The target is a YqaJ viral recombinase domain-containing protein.

Target sequence: MLKWGTMNECEGVRAFTTATQMQVHESGLWLSQTGLLGASPDGLVGSSAVLEVKCPYGAREMTISEALHIKGFCVSKEGEKFSLREEHPYWHQVQGQLHLTARETCYFVVWTTKDSVIIPIARDDNWQPNLLALEDFFKAHMLPKLALPK

Starting minibinder sequence: MESLLELMREKGIMALEDLAAAMLAGDDDDEDSEEFKKELEKMSEEEKELFEEVKEFAEKLFKKRR

Predicted complex (target, then binder):
Amino acid sequence: MLKWGTMNECEGVRAFTTATQMQVHESGLWLSQTGLLGASPDGLVGSSAVLEVKCPYGAREMTISEALHIKGFCVSKEGEKFSLREEHPYWHQVQGQLHLTARETCYFVVWTTKDSVIIPIARDDNWQPNLLALEDFFKAHMLPKLALPK
Amino acid sequence: MESLLELMREKGIMALEDLAAAMLAGDDDDEDSEEFKKELEKMSEEEKELFEEVKEFAEKLFKKRR
């Protein structure tokens, strides 16, 4: 089954490359030092950034400014600046990507059929302790429950 | 061949994408939450339990920022 986000990821990448003239390279999977956490950014940009594209289905026929009125929408606007809400799960996904890749900036692209926005998000050093907390949780509570492959 | 929780089942890796999906499932008012709900319906009962544990932990962890 094709999902809206999967179907349109390339449109978000194209919007990014058209607007910024920066090249996007394939990322693949990145692992924490223990190998317990993983992240797969939608792309790599230069040596210091990653790209993450979101194509929200509920806002697919709205501009980003219109979508701001959707309860729980991932983007907010303060003055003329769009930001990824720090309480939103996507912010935590982005921070995890930045820490696992050791990169400084995520270009967070929100794409709809009406427009797009590119939000630069800096790695937050205060997020780093969450790596250990997530790994400890996963090791203690999830790994013992997993069935072995093959 | 990608699916939710694939890395967890196949390699014992918690993917940050699955973390975000777990937190969004069932708690979002928009249709993106509905897409995640449809994927959850395809999961086995064991997978649903794992997803719920991830969601509950992540919500507790990230609420500390308040």

The structures and binding effects described here are all model predictions, and experiments might show something different.

The first mutant of the binder, Met14Trp + Leu16Tyr + Phe36Gln, is predicted to weaken binding greatly relative to the starting design, our initial reference. In that design, Met14 and Leu16 hydrogen-bond through their backbones to the target's Leu36–Gly38 loop, and Met14 rests against target Leu37, Leu134 and Phe138. The mutant cannot be placed reliably on the target. Two larger rings may crowd this site, though Phe36Gln could also contribute.

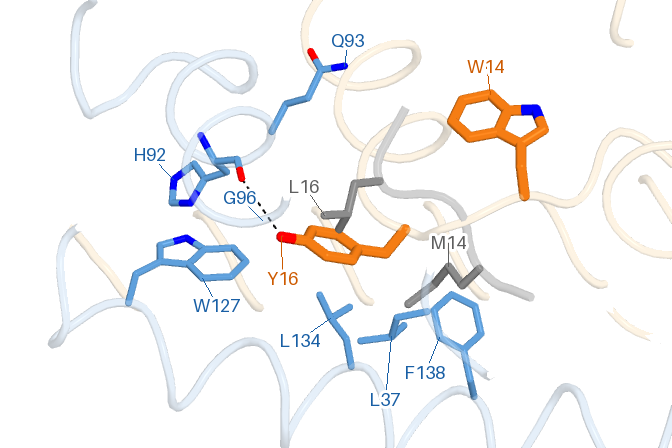
Leu16Tyr and Met14Trp near target Leu37, Gly96, Trp127 and Phe138, with old side chains in gray, new ones in orange and target residues in blue. Here and below, any dashes link polar atoms that lie close in one sampled model; the text goes by what most predictions agree on, which may be fewer bonds.

Asp29Asn + Val54Leu is predicted to strengthen binding. Val54 touches target Met142, and the longer leucine also reaches target Phe137, while position 29 gives up a marginal contact with target Lys71. Fuller coverage of a hydrophobic patch is a plausible cause, although the substitutions are not tested apart. This mutant becomes the reference.

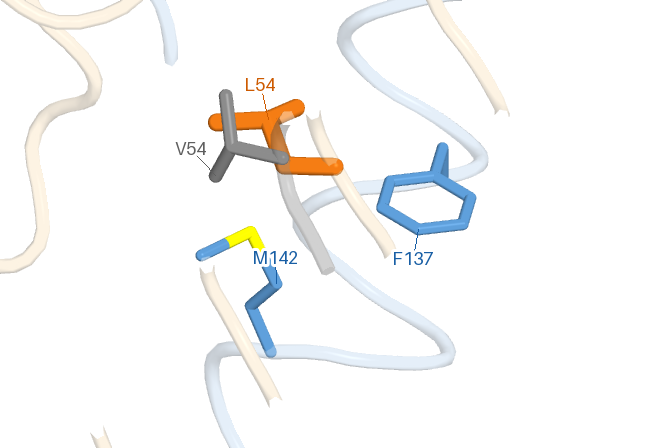
Val54Leu beside target Phe137 and Met142.

With Ala15Ser + Lys38Glu + Arg65Asn, predicted binding is essentially unchanged. Glu38 loses the contact that lysine makes with target Leu2, Asn65 gains a hydrogen bond to target Asn130, and Ser15 only grazes target Gly38, as alanine does. The loss and gain may cancel, or both may matter little. The reference stays.

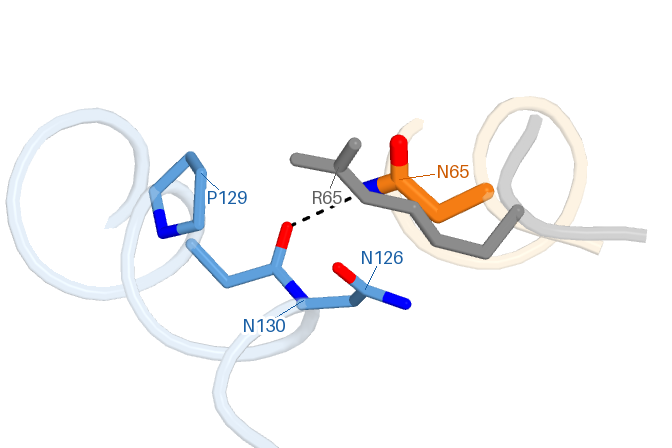
Arg65Asn with target Asn126, Pro129 and Asn130.

Glu2Asp + Lys38Leu is predicted to be harmless but brings no benefit, and is not kept. Neither acid at binder position 2 engages the target consistently. Replacing Lys38 again removes its contact with target Leu2 at no evident cost, which suggests that this contact is dispensable.

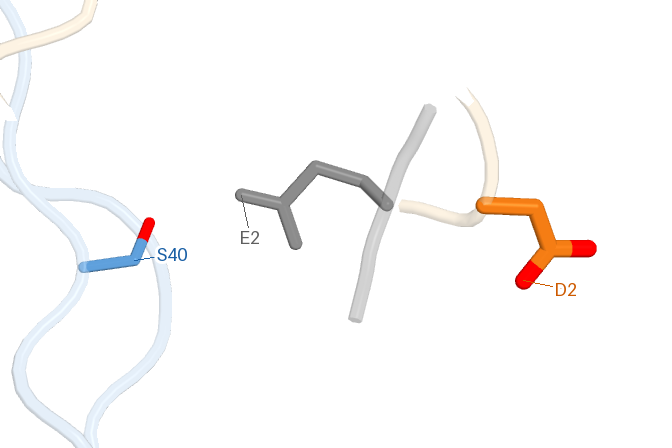
Glu2Asp shown with target Ser40.

Glu46Asp + Phe62His is predicted to destabilize the complex severely. Position 46 makes no lasting target contact in either form, so suspicion falls on position 62. The phenylalanine lies against target His92, Trp127 and Asn130, whereas the smaller, more polar histidine merely brushes His92. The binder's neighboring Leu61 also loses target Ala133, as though this end of the helix were less well seated.

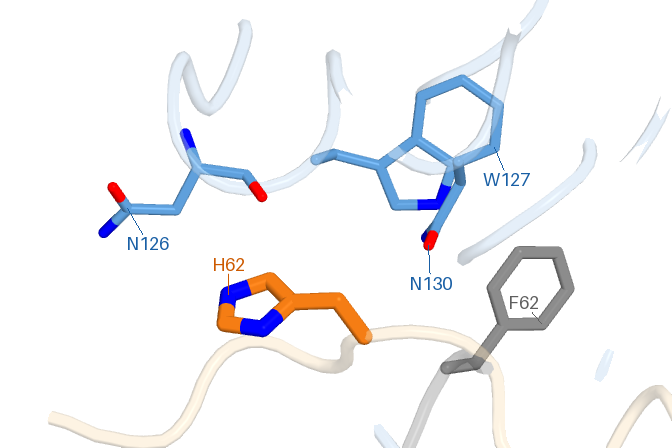
Phe62His near target Asn126, Trp127 and Asn130, with the reference binder overlaid on the mutant's pose.

Met14Val + Leu24Met + Phe62Trp is predicted to be very harmful. Val14 retains the backbone hydrogen bonds but no longer reaches target Leu134, and Met24 loses target Tyr90. Trp62 keeps only target His92, so a larger ring does not buy more packing here. Contacts thin out at every substituted site, and the blame cannot be assigned to just one.

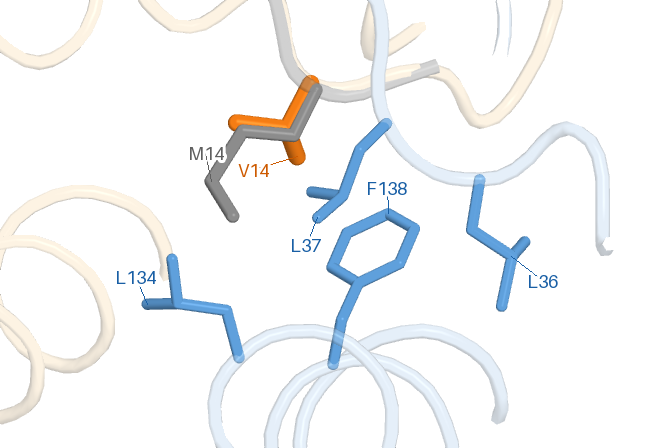
Met14Val among target Leu36, Leu37, Leu134 and Phe138.

For Ile13Val + Leu16Ala, predicted binding is reduced. Val13 preserves the contacts with target Leu31 and Leu37. Ala16 still hydrogen-bonds to the backbone of target Gly38, but touches target Gln93 in place of Gly96. Both substitutions remove hydrophobic bulk, and the likeliest reading is that alanine leaves empty the space that leucine fills above Gly96.

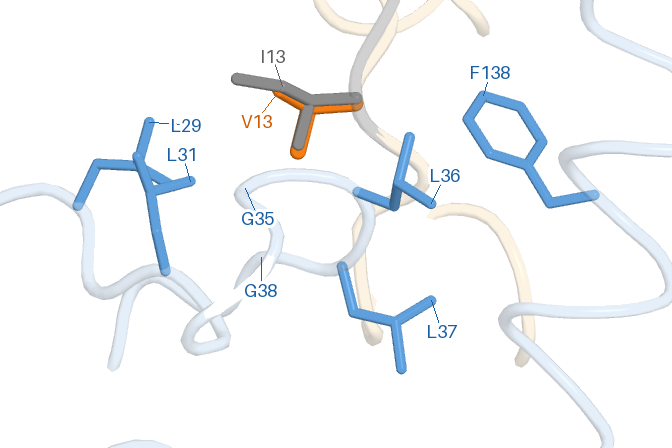
Ile13Val with target Leu29, Leu31, Leu37 and nearby residues.

Gly12Leu + Met14Asn + Glu31Phe is predicted to weaken binding sharply, and no dependable bound arrangement emerges. Asparagine would put a polar amide where Met14 meets target Leu37, Leu134 and Phe138, and replacing Gly12 could strain the binder's loop. Phe31 also replaces a glutamate that leans on target Tyr57. Without a trustworthy structure, these remain possibilities.

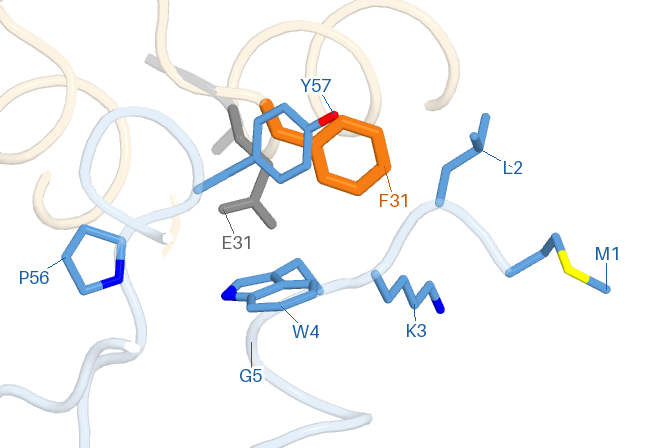
Glu31Phe near target Met1 to Gly5, Pro56 and Tyr57, with the mutant overlaid on the reference pose.

Glu53Tyr + Phe57Leu is predicted to destabilize the complex. Tyr53 lies against target Phe137, Met142 and Lys145, a surface the glutamate hardly reaches. Leu57, however, loses target Ala133 while keeping Leu134 and Phe137, and binder Leu50 loses target Lys145. The tyrosine's added packing may fail to repay the loss of the ring at 57, or may itself disturb its neighbors.

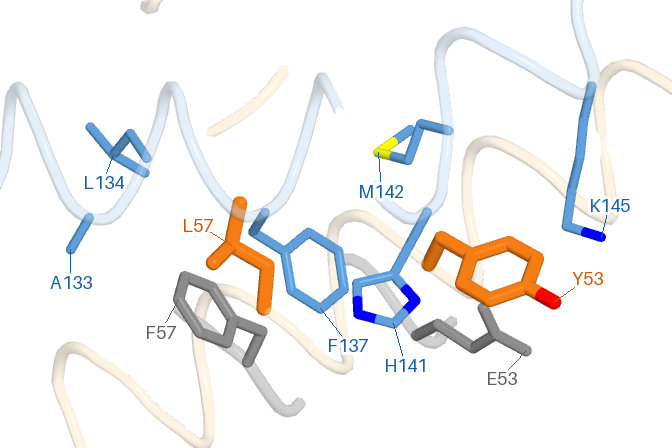
Glu53Tyr and Phe57Leu facing target Ala133, Leu134, Phe137, Met142 and Lys145.

With Met14Glu + Glu31Ala + Phe57Leu, predicted binding is greatly reduced, and the binder finds no well-defined position on the target. Burying a carboxylate among the hydrophobic target residues around binder position 14 should be costly. That inference is not isolated, since the mutant also trims Glu31 and carries Phe57Leu, already part of an unfavorable pair.

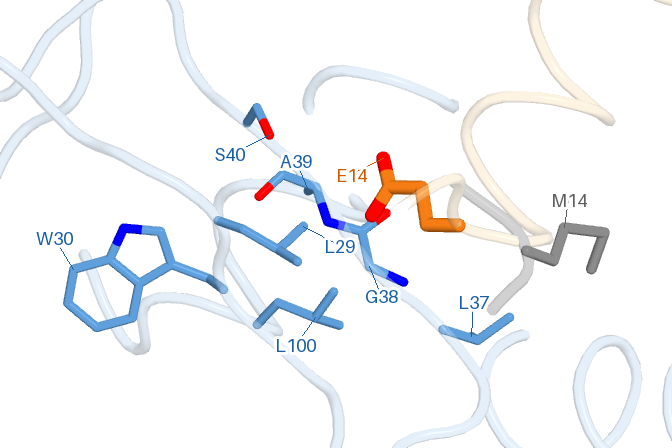
Met14Glu near target Leu29, Trp30, Leu37 and Leu100, with the mutant superimposed on the reference pose.

Met14Leu + Glu31Pro is predicted to stabilize the complex. Leu14 keeps the backbone hydrogen bonds to target Leu36 and Gly38 and the packing against Leu37 and Phe138, though not Leu134. Pro31 trades target Tyr57 for Pro56, Gly58, Ile70 and Phe73, and forms a backbone hydrogen bond with Gly58. Its rigid, nonpolar ring may both steady an acidic binder loop and fit this patch. The contacts point to the proline, but the gain belongs to the pair, and both enter the reference.

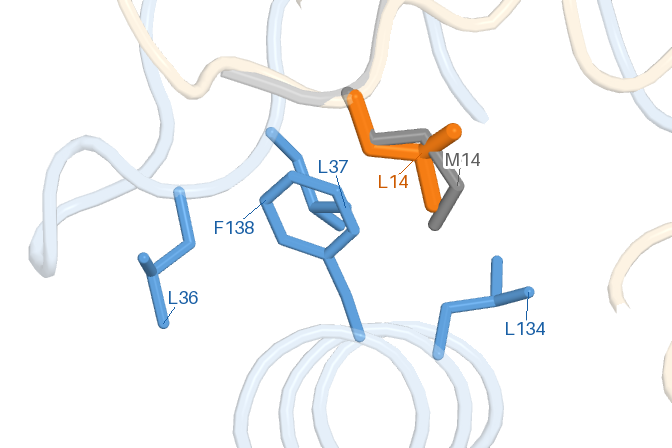
Met14Leu against target Leu36, Leu37, Leu134 and Phe138.

Leu14Ile + Leu24Phe + Leu54Gln is predicted to be strongly harmful. Ile14 has the same partners as leucine, although adjacent Ile13 loses target Leu37, perhaps because branching near the backbone disturbs the loop. Phe24 loses target Pro89, and Gln54 sets a polar side chain against target Met142. Each could cost something, but these modest contact changes do not fully explain so large a drop.

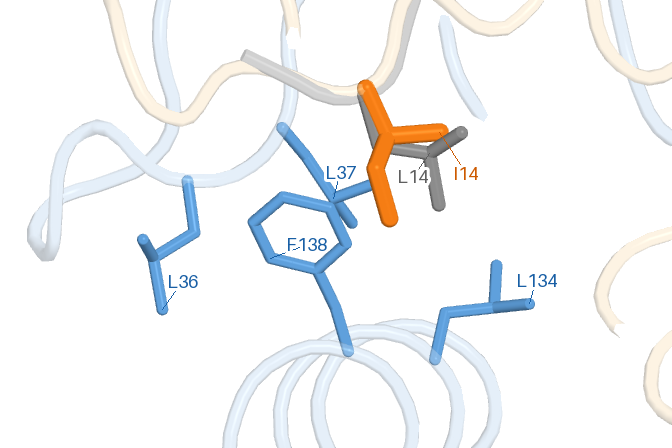
Leu14Ile alongside target Leu36, Leu37, Leu134 and Phe138.

Leu14Lys + Glu35Asp + Arg65Gln is predicted to weaken binding drastically. The binder shifts, and Lys14 holds neither the backbone hydrogen bonds nor the packing of leucine, consistent with a site that rejects charge. Glu35 hydrogen-bonds to the backbone of target Met1 and Leu2, whereas the shorter Asp35 only skims target Lys3. A new hydrogen bond from Gln65 to target Asn130 does not make up the difference.

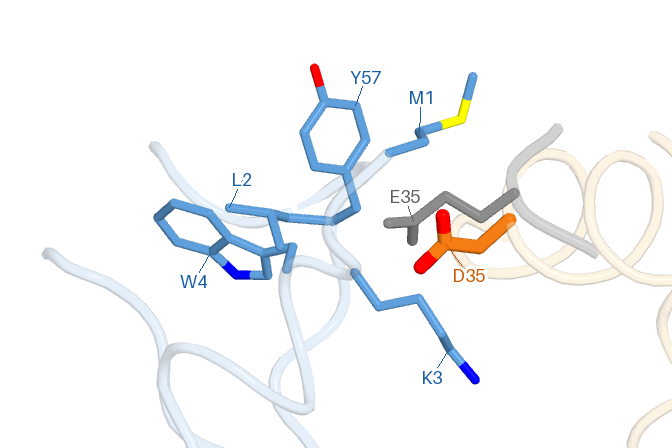
Glu35Asp with target Met1, Leu2, Lys3, Trp4 and Tyr57.

Ala20Val + Asp32Asn + Phe62Ser is predicted to destabilize the complex greatly. Val20 and Asn32 keep their predecessors' contacts, and each adds one with target Tyr90. Ser62 lets go of target Trp127 and Asn130 and scarcely reaches His92, while binder Leu61 again loses target Ala133. The resemblance to the Phe62His mutant makes the missing phenyl ring the leading suspect.

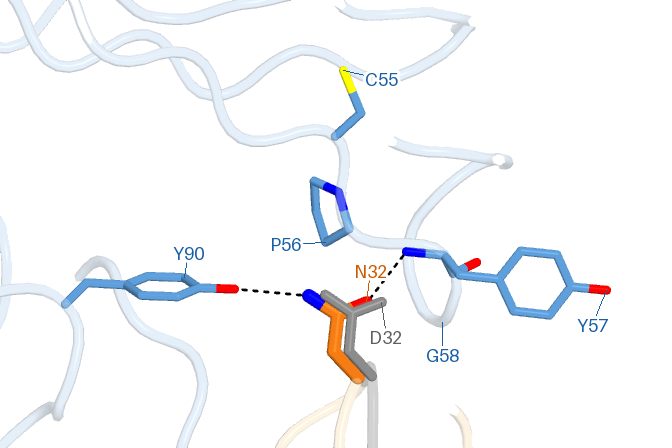
Asp32Asn near target Pro56, Tyr57, Gly58 and Tyr90.

After Lys11Tyr + Ile13Phe, predicted binding is about the same. Tyr11 finds no stable partner. Phe13 keeps target Leu31 and Leu37 and spreads onto Leu29, Leu36 and Gly38, but binder Leu7 loses its own contact with Leu29. The ring may largely be taking over surface already covered. The reference is retained.

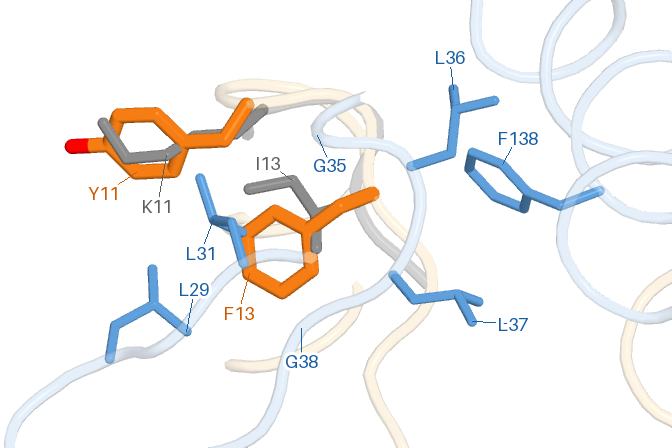
Ile13Phe and Lys11Tyr with target Leu29, Leu31, Leu36, Leu37 and Phe138.

Ala15Ser + Leu16Phe is predicted to be harmless, with no clear gain, and is not carried forward. Ser15 remains peripheral. Phe16 holds the backbone hydrogen bond to target Gly38 and extends into a pocket lined by Leu37, Gln93, Gly96, Leu100, Trp127, Leu131 and Leu134. There is evidently room for a ring, so bulk at 16 alone is unlikely to account for the first mutant. The contacts do not explain why the extra packing earns nothing.

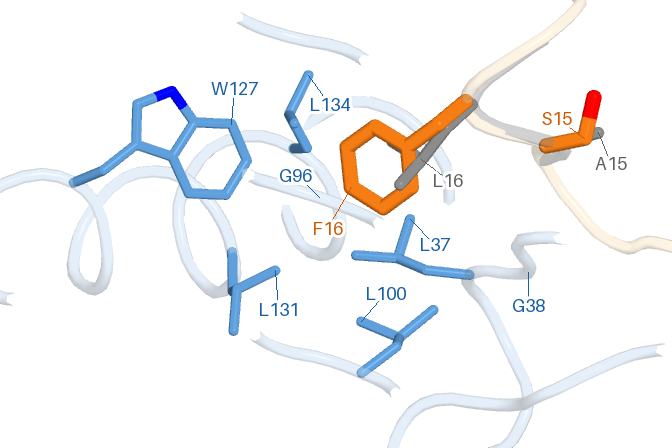
Leu16Phe and Ala15Ser among target Leu37, Gly38, Leu100, Trp127 and Leu134.

Ala15Gly + Arg66Lys leaves predicted binding effectively unchanged, and the reference stands. Gly15 makes the same glancing contact with target Gly38 as alanine or serine. Position 66 stays positive and exchanges a faint contact with target Glu86 for one with Glu87. Neither side chain appears to contribute much.

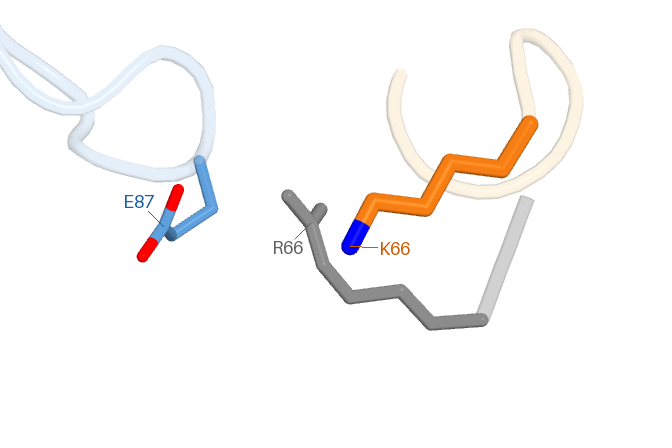
Arg66Lys beside target Glu87, with the reference binder superimposed on the mutant's pose.

Met1Gln + Glu17Asp + Phe36Met is predicted to be helpful, and becomes the reference. Asp17 gives up glutamate's hydrogen bond to the backbone of target Ser40 and only just reaches target Gln93. Gln1 and Met36 lose the marginal contacts of the residues they replace, and binder Asp32 loses target Pro56. The contacts offer no explanation for this improvement.

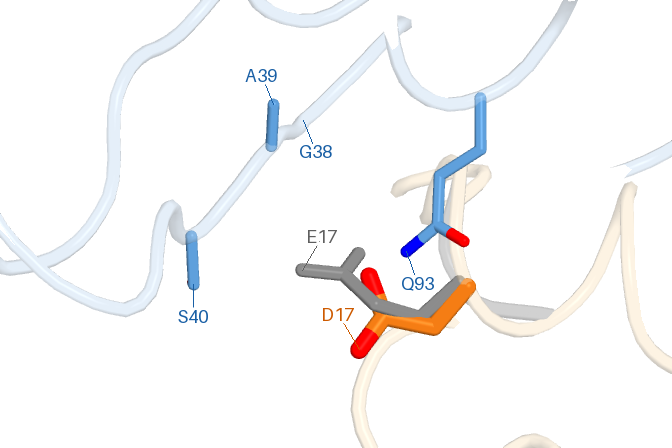
Glu17Asp near target Gly38, Ala39, Ser40 and Gln93.

Met23Leu + Leu24Met is predicted to weaken binding. Position 23 still meets target Pro89, and position 24 still covers target His88, Pro89 and Tyr90. The nearby binder loop rearranges, however: Asp30 and Asp32 gain contacts, while Pro31 loses target Pro56 and its hydrogen bond to Gly58. The cost may therefore be indirect, and the swap is not kept.

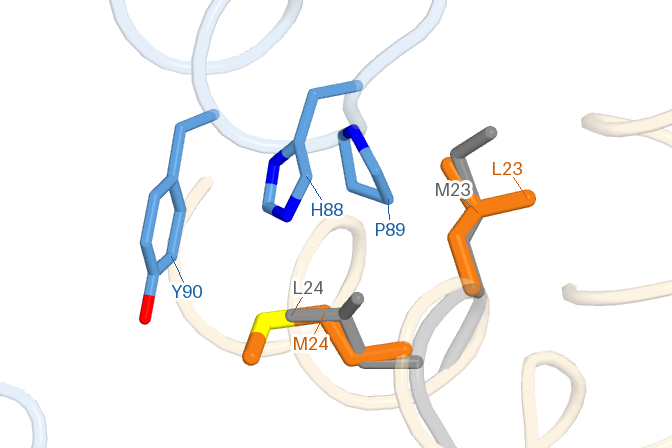
Met23Leu and Leu24Met over target His88, Pro89 and Tyr90.

The best design overall carries Met1Gln + Met14Leu + Glu17Asp + Asp29Asn + Glu31Pro + Phe36Met + Val54Leu. Its predicted binding is greatly improved over the start, and its interface is modelled with confidence.

Final sequence: QESLLELMREKGILALDDLAAAMLAGDDNDPDSEEMKKELEKMSEEEKELFEELKEFAEKLFKKRR

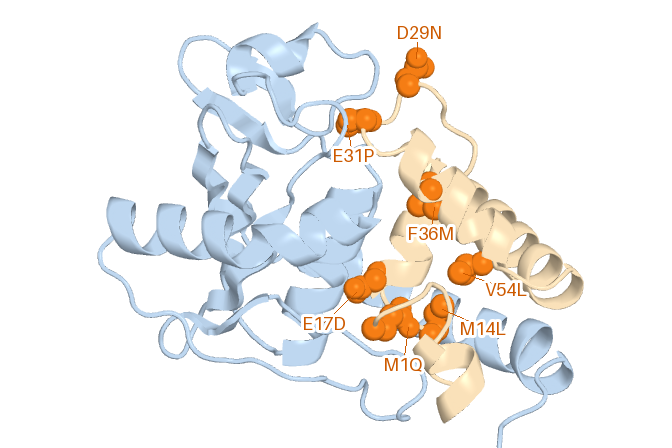
The whole final complex, with the target in pale blue, the binder in pale orange and side chains that differ from the start as orange spheres.

The predictions favor a binder that pairs the backbone of positions 14 and 16 with the target's Leu36–Gly38 loop and surrounds those hydrogen bonds with hydrophobic packing. Because substitutions always come in groups, the preferences of single positions are inferences. Position 14 does best with leucine or methionine against target Leu37 and Phe138, and every mutant with a charged, polar, beta-branched or very large residue there fares far worse. Position 13 accepts isoleucine or phenylalanine, and position 16 leucine or phenylalanine, but shrinking both is unfavorable.

Along the binder's last helix, the predictions favor phenylalanine at 62 against target His92, Trp127 and Asn130, where histidine, serine and tryptophan all accompany large losses. They also favor keeping Phe57 over target Leu134 and Phe137, and Leu54 against target Met142. Elsewhere, the preferred binder residues are Leu24 on target His88 to Tyr90, Pro31 by target Gly58, Ile70 and Phe73, and Glu35, which is long enough to reach the target's N-terminal backbone. Binder positions 2, 11, 15, 38 and 66 tolerate the substitutions tried. Adding aromatic bulk merely to touch more of the target brings no predicted gain, and the clearest things to avoid are charge at position 14 and loss of the phenyl ring at 62.